# Side-chain requirements of a nanobody interface with AP-4-A phosphorylase

## The starting complex

The starting design is a 115-residue nanobody modelled against AP-4-A phosphorylase from an unclassified Candidatus Cloacimonadota bacterium. The target sequence may represent one domain of the enzyme.

Target: MNCPFCQIPEDKIIGENQHFFAIWDIHPISQGHCLIISKRHVEDFFALTPEEASSLHELAQETRELLAAKYQPKGFNLLMNCGASAGQSVFHFHLHIMPSYGGVMSGLKNIGRSLMQKFSGAL

Starting nanobody: QVQLQESGGGLVQAGGSLRLSCAASGSVSSFAFWTWYRQAPGKQREWVATMLNKRKAAYASSVEGRFTLSRDNAKNTVYLQMNSLKPEDTAVYYCNLKNNGVDYWGQGTQVTVSS

The two are predicted to dock like this:
């Protein structure tokens, strides 16, 4: 009933298709960090239908194009936390898209530090 | 099928203003993405602005504060208001519409800014 992703104001949406919408993350770990969120209230990636999985990929491509054009990142990390033990704290599907800008700072070591800081309250 | 018609380009002195329009004919999804690009002679195409929702747009840093993108859904049209124009803004401006996963492109409109 009190799901934070079930009623997102229209003016927060930065992209949308039939099954998903995108918003900026309110606590970004990198410039341009955004979320792609399912319109249907389902728990995680494994609850998506094949049609929804295709729709997710389409919006992620459009979102990546926007982020690439605006911020010129060197790459992206995509993260879906599935289950509380994996750091999921909102049980409504969302995909993190996190632009990466560091040549020597790229890789799991840098993102791991940022994720610990972002999700430490949920653990 | 969607067809795009750009208009509003021309010759203007530095410091001047132009307003570009891009009107779509045909069936346009409410989820369509509207983007302006530009290409100067001998250069790669450069992203200018993307309409994010009814009221907000994202801009390239080179034009932010000077250009404003807006849309009129009733007319299936977007407008690029270009103020404080500089010679480096000289380019062919292209409207792009991504509608149901398909890219549509206008033919482009020339903007020339003299010093």
């Amino acid at each position: 009933m009190n799901c934070p992703f079930c009623q997102i104001p229209e003016d927060k949406i930065i992209g949308e298709n039939q099954h998903f919408f995108a918003i900026w993350d309110i606590h970004p770990i990198s410039q341009g960090h955004c979320l792609i969120i399912s319109k249907r209230h389902v728990e995680d990636f494994f609850a998506l239908t094949p049609e929804e999985a295709s729709s997710l990929h389409e919006l992620a491509q459009e979102t990546r194009e926007l982020l690439a054009a605006k911020y010129q990142p060197k790459g992206f990390n995509l993260l879906m936390n599935c289950g509380a033990s994996a750091g999921q704290s909102v049980f409504h599907f969302h995909l993190h898209i996190m632009p990466s800008y560091g040549g020597v700072m790229s890789g799991l070591k840098n993102i791991g530090r940022s994720l610990m800081q972002k999700f430490s309250g949920a653990l | 099928q969607v067809q795009l018609q750009e208009s509003g380009g021309g010759l203007v002195q530095a410091g001047g203003s132009l307003r570009l329009s891009c009107a779509a004919s045909g069936s346009v999804s409410s989820f369509a993405f509207w983007t302006w690009y530009r290409q100067a002679p001998g250069k790669q195409r450069e992203w200018v602005a993307t309409m994010l929702n009814k009221r907000k747009a994202a801009y390239a840093s080179s034009v932010e504060g000077r250009f404003t993108l807006s849309r009129d859904n009733a007319k299936n049209t977007v407008y690029l208001q270009m103020n404080s124009l500089k010679p480096e803004d000289t380019a062919v401006y292209y409207c792009n519409l991504k509608n149901n996963g398909v890219d549509y492109w206008g033919q482009g409109t020339q903007v020339t800014v003299s010093s």

All structures and effects on binding described here are predicted by computation rather than measured. Residues are numbered sequentially along each chain, without an antibody numbering scheme.

The nanobody spans a short target strand and nearby helices. In CDR1, F31 lies against the target's E16, N17 and Q18, and F33 against its G15 and E62. In CDR2, T50 and L52 meet target L66, with L52 also reaching I14. Binder N53 hydrogen-bonds to the backbone of target I13, and binder K54 forms a salt bridge with target E10.

Along the target helix, framework W47 covers A69 and K70, and binder Y59 makes a backbone hydrogen bond to K70. From CDR3, K98 rests on target E62 and pairs with E65. Each variant is built from, and compared with, the best design so far, called the parent.

## CDR2 between strand and helix

The replacement L52K is predicted to weaken binding greatly. The parent's leucine sits against the target's hydrophobic I14 and L66, whereas the variant has no reliable docked position. The site probably needs a well-fitting nonpolar side chain, and lysine would bring a charge into it.

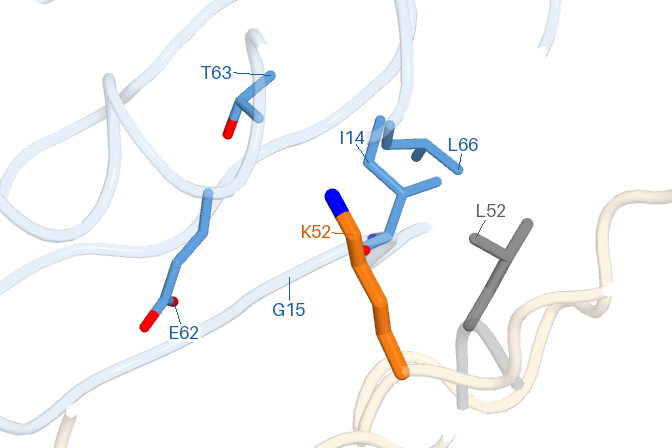
L52K, laid onto the parent's pose near target I14, E62 and L66, with the old side chain gray, the new one orange and target residues blue. Throughout, dashed lines are the polar contacts of just the one model drawn; a bond that most other predictions lack is treated as absent in the text.

A58G, further along CDR2, is also predicted to weaken binding sharply. The alanine only grazes target L66 and K70, yet without it no dependable complex emerges. Such light contact hardly explains the loss, although glycine may loosen the local backbone.

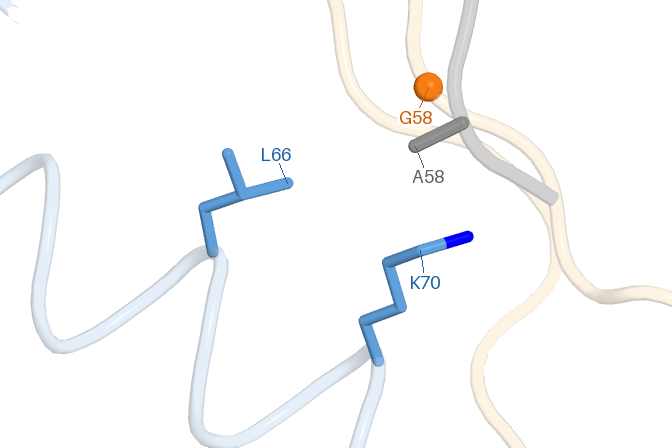
A58G beside target L66 and K70.

With N53D, a large weakening of binding is predicted. Asparagine hydrogen-bonds to the backbone of target I13, and the aspartate variant cannot be placed with confidence. Aspartate has almost the same shape but lacks the amide hydrogen-bond donor, and its charge may be unwelcome near the target's E10 and D11.

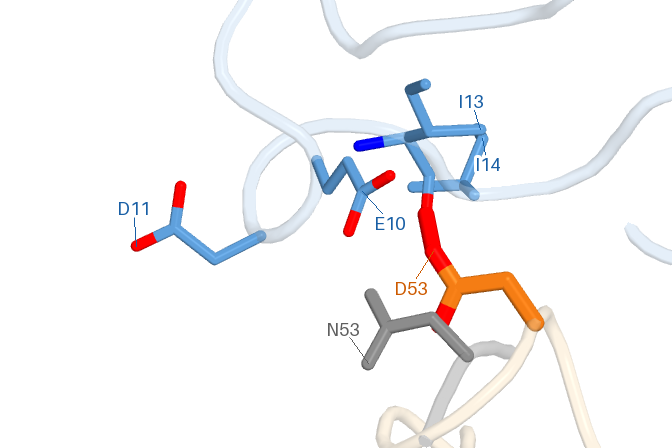
N53D with target E10, D11, I13 and I14.

## CDR1 and its neighbours on the binding face

Together, S30K and F31Y are predicted to strengthen binding. Neither serine nor lysine at position 30 holds a lasting contact with the target. Tyrosine keeps the ring against target E16, N17 and Q18 and adds a hydrogen bond to K39. That bond is a plausible source of the gain, but the replacements are not tested separately. Both pass into the new parent.

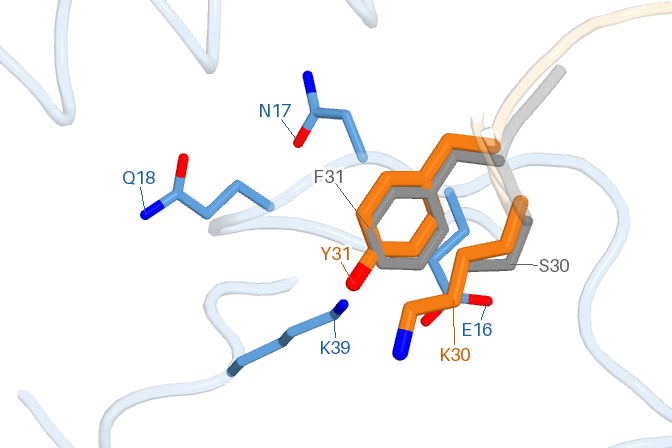
S30K and F31Y with target E16, N17, Q18 and K39.

Combining Y31N with Y59H is predicted to weaken binding severely, and the variant's placement is uncertain. Asparagine would offer much less surface to target E16, N17 and Q18 and is probably too short to reach K39. Binder position 59 bonds to target K70 through the backbone, which histidine could in principle still do. Either replacement may contribute.

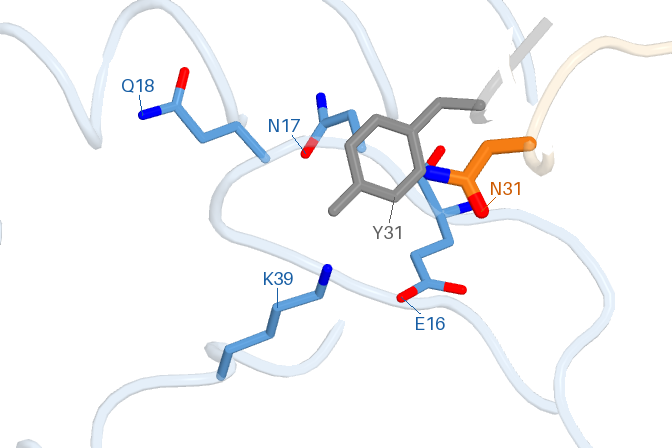
Y31N with target E16, N17, Q18 and K39.

The pair F33Y and Y59R is predicted to weaken binding. Where phenylalanine lies against target G15 and E62, tyrosine only brushes E62 and L66, while arginine retains the backbone bond to target K70. Binder N53 also loses a hydrogen bond that it makes in this parent to the backbone of target D11. The larger side chain at 33 may seat less well, though its effect cannot be separated from that of Y59R.

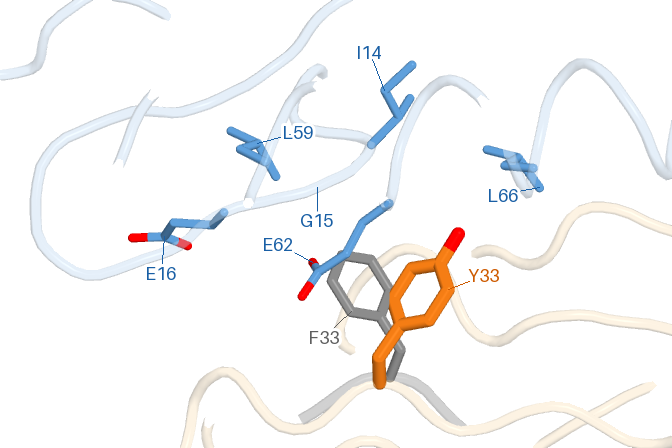
F33Y with target G15, E62 and L66.

In CDR3, N99Q is predicted to strengthen binding. Neither the asparagine nor the longer glutamine engages the target consistently, so the contacts leave this gain unexplained. Q99 is carried forward.

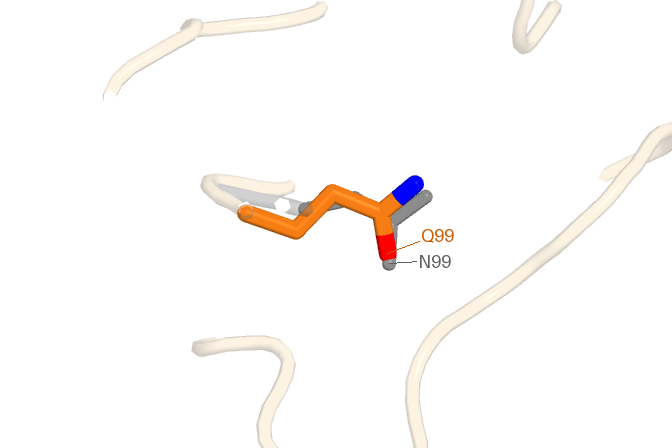
N99Q, with no target residue close enough to be drawn.

## Along the target strand

N53M is predicted to weaken binding substantially. The parent's asparagine bonds to the backbone of target D11 and I13, and the methionine variant finds no convincing pose. Like aspartate, methionine has no side-chain donor, which suggests that these backbone bonds help to position the loop.

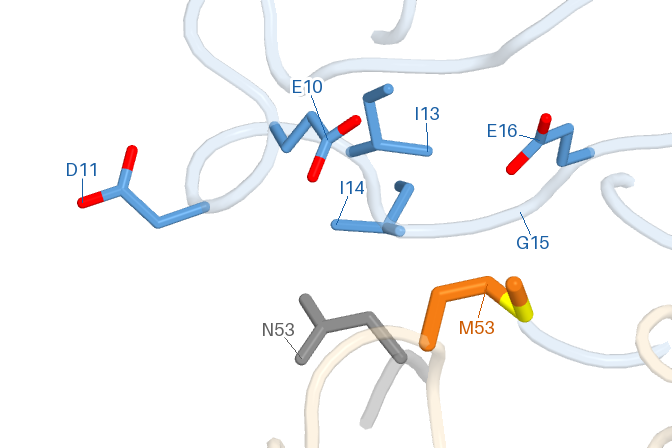
N53M beside the target segment from E10 to E16, including D11 and I13.

For L52P, the prediction is much weaker binding, with no well-defined complex. Proline is nonpolar, but it lacks leucine's reach toward target I14 and L66 and constrains the backbone beside binder N53. Taken with L52K, this suggests that shape matters here as well as hydrophobicity.

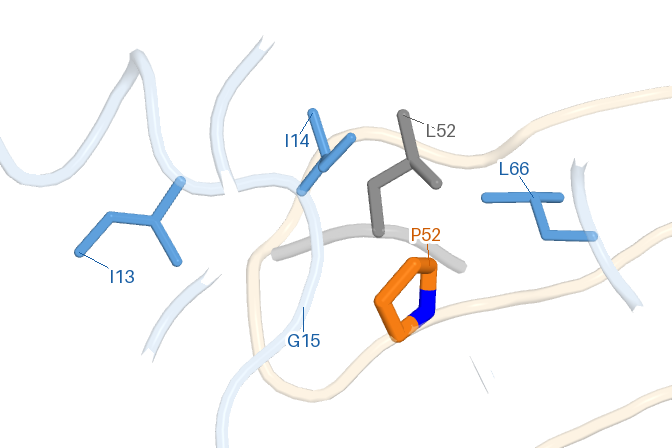
L52P with target I13, I14, G15 and L66.

F33I is predicted to strengthen binding. Isoleucine stays against target E62 but gives up the ring's contact with G15, and binder K98 loses its packing and salt bridge with E62. The lost contacts do not account for a gain, although a less bulky residue may let the surfaces settle together more easily. This variant becomes the parent.

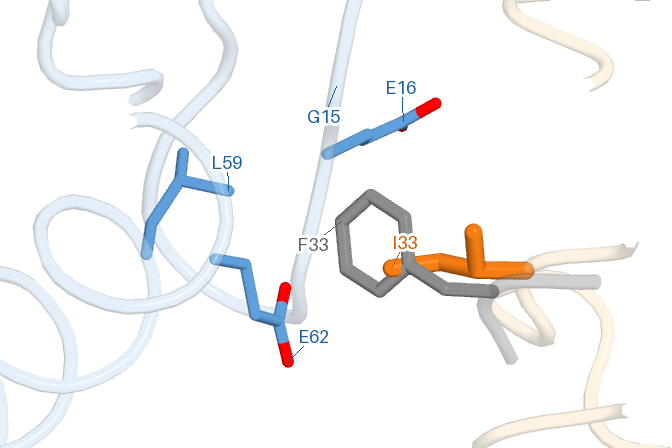
F33I with target G15, E16, L59 and E62.

When Y31L and N53R are introduced together, binding is predicted to weaken markedly, and the docking becomes unreliable. Leucine cannot reproduce the tyrosine's hydrogen bond to target K39. Arginine can donate hydrogen bonds, but is probably too long to replace asparagine against the backbone of target D11 and I13. Their shares of the loss are unknown.

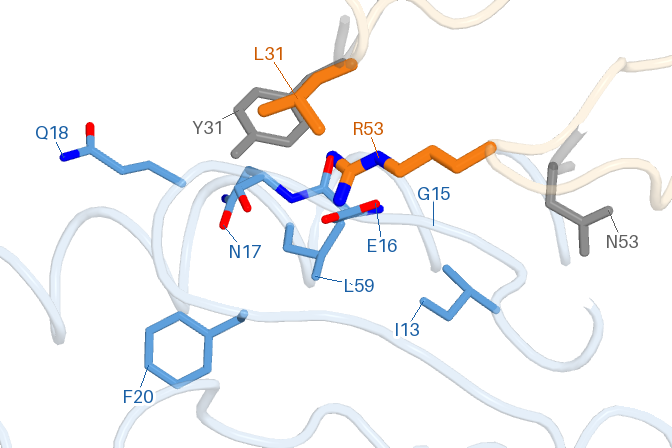
Y31L and N53R, laid onto the parent's pose near target I13, E16, N17 and Q18.

## The acidic patch and the wider interface

K56G, in CDR2, is predicted to weaken binding greatly. The lysine makes only glancing contact with target D11, glycine makes no persistent contact, and binder R55 now leans against D11. These small shifts do not explain so large an effect. Added loop flexibility or the loss of positive charge near an acidic surface may contribute.

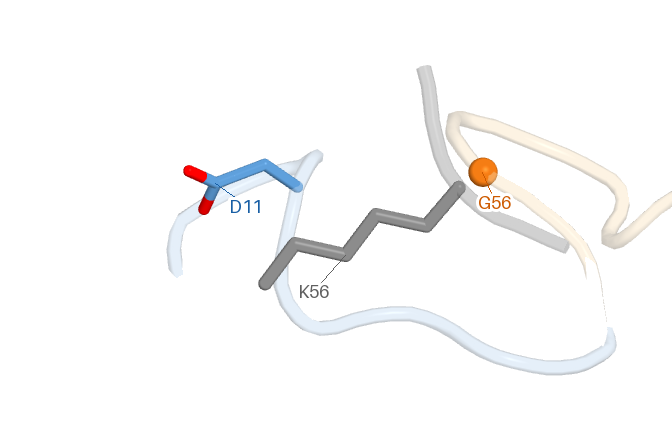
K56G beside target D11.

A variant carrying T50L and K56R is likewise predicted to bind far more weakly, and has no trustworthy pose. Threonine lies against target L66, where the larger leucine may not fit. Arginine preserves the positive charge near target D11 and seems the milder replacement, but this variant cannot distinguish their effects.

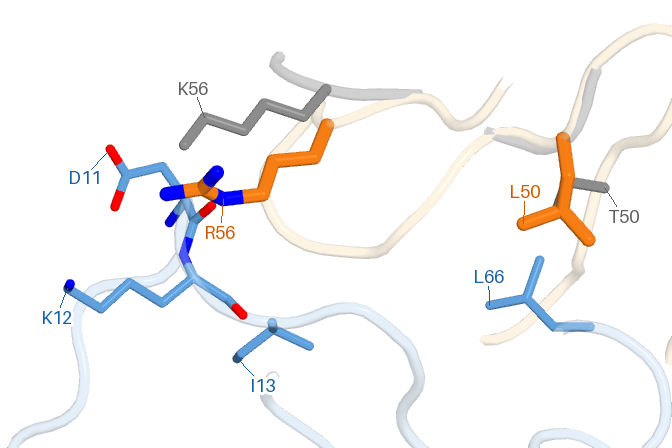
T50L and K56R, laid onto the parent's pose near target D11, K12, I13 and L66.

I33K leaves predicted binding essentially unchanged, so the parent keeps isoleucine. In place of firm contact with target E62, lysine lightly touches I14, G15 and E62, without forming a salt bridge. Close packing at this binder position therefore appears dispensable.

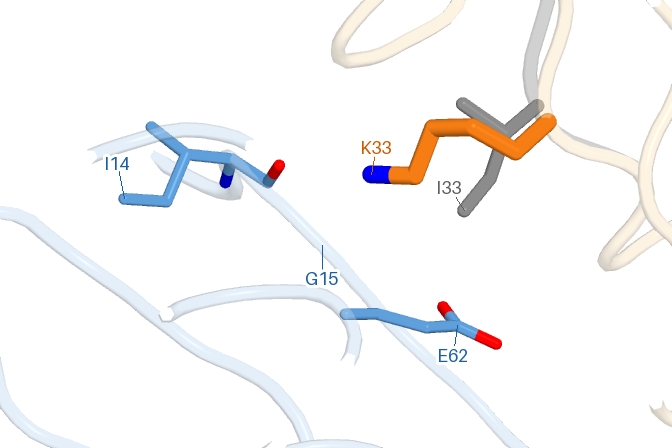
I33K with target I14, G15 and E62.

On its own, Y31V is predicted to weaken binding drastically, leaving the nanobody without a settled position. Valine is too short to cover target E16, N17 and Q18 as the ring does, and cannot hydrogen-bond to K39. Since phenylalanine supports a complex in the starting design, the aromatic ring probably matters more than the hydroxyl.

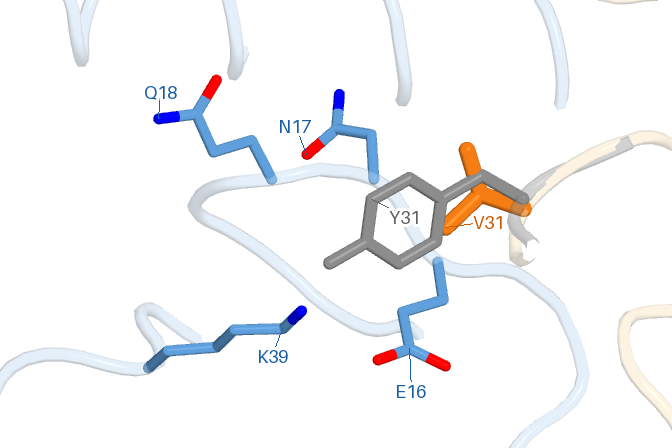
Y31V, laid onto the parent's pose near target E16, N17, Q18 and K39.

N53Y with K98Y gives a large predicted weakening of binding and no credible docked arrangement. At position 53, a bulky ring replaces the amide that bonds to the backbone of target D11 and I13. At position 98, tyrosine cannot maintain the salt bridge to target E65. Earlier results at 53 suggest that N53Y could suffice, so the importance of K98 remains open.

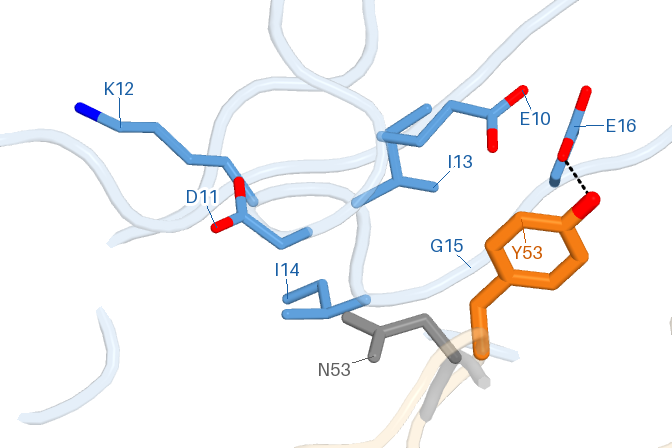
N53Y beside target residues E10 to E16.

Back in CDR2, R55G is predicted to weaken binding considerably. Arginine forms a salt bridge with target D11, whereas glycine has no stable contact. Binder N53 also shifts, exchanging its backbone bonds to target D11 and I13 for packing against I13 and a hydrogen bond to E16. Removing this side chain thus appears to disturb the surrounding loop as well as the local charge.

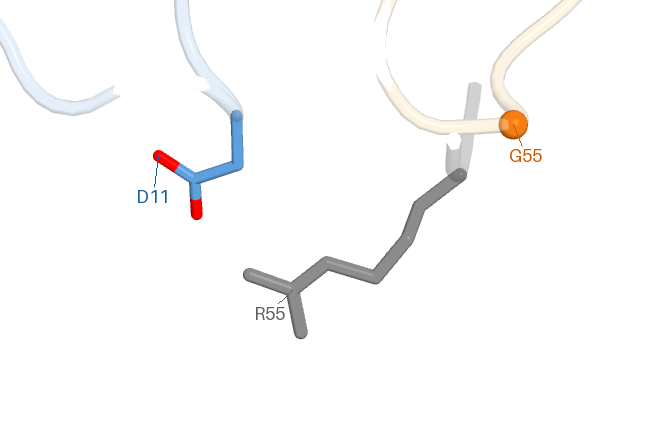
R55G beside target D11.

T50F is predicted to weaken binding severely. The threonine contacts target L66, but the phenylalanine variant cannot be docked with any assurance. As with the variant containing T50L, a reasonable inference is that there is little room for a larger side chain against this helix.

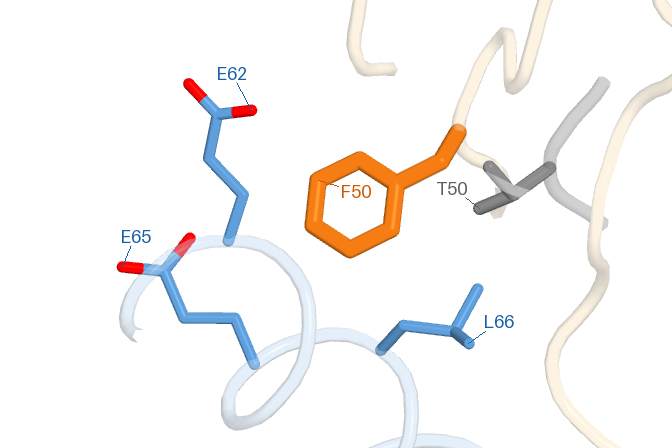
T50F with target E62, E65 and L66.

R55K makes no appreciable difference to predicted binding, and arginine is retained. Lysine only skims target D11, so the salt bridge itself seems unnecessary. Set beside R55G, this suggests that a positive charge nearby, or simply a residue less flexible in its backbone than glycine, is sufficient.

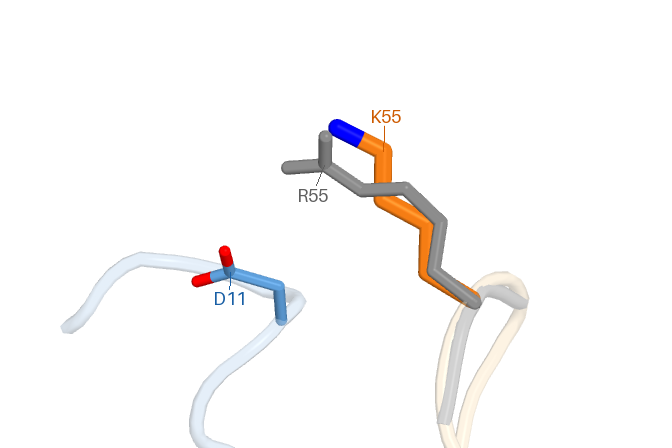
R55K beside target D11.

## What the target wants from a binder

The best design overall carries S30K, F31Y, F33I and N99Q. It is predicted to bind much more strongly than the starting nanobody, and its interface is modelled with confidence. That interface also includes a salt bridge from framework E64 to target K70.

Final nanobody: QVQLQESGGGLVQAGGSLRLSCAASGSVSKYAIWTWYRQAPGKQREWVATMLNKRKAAYASSVEGRFTLSRDNAKNTVYLQMNSLKPEDTAVYYCNLKQNGVDYWGQGTQVTVSS

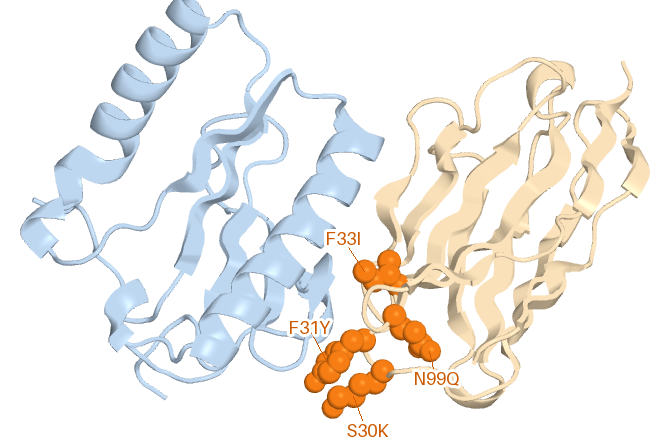
The whole final complex, with the target pale blue, the binder pale orange and the side chains that differ from the start shown as orange spheres.

The predictions favor an aromatic ring at binder position 31, lying across target E16, N17 and Q18, with tyrosine also able to reach K39. They favor leucine at 52 against target I14 and L66, a compact threonine at 50 beside L66, and asparagine at 53 to bond with the backbone of target D11 and I13. Position 33 is more permissive, with isoleucine preferred to phenylalanine and lysine doing about as well as isoleucine.

Around these positions, the modelled interface sets basic residues against target acids: K54 at E10, arginine or lysine at 55 near D11, and K98 at E65. Binder W47 and Y59 meet the target helix around K70, although neither they nor K54 and K98 are tested alone. The contacts offer no rationale for K30 or Q99.

The predictions argue against smaller, nonaromatic residues at 31, added bulk at 50, lysine or proline at 52, and any of the tested substitutes for N53. They also disfavor glycine at 55, 56 and 58, even where the original side chain scarcely meets the target.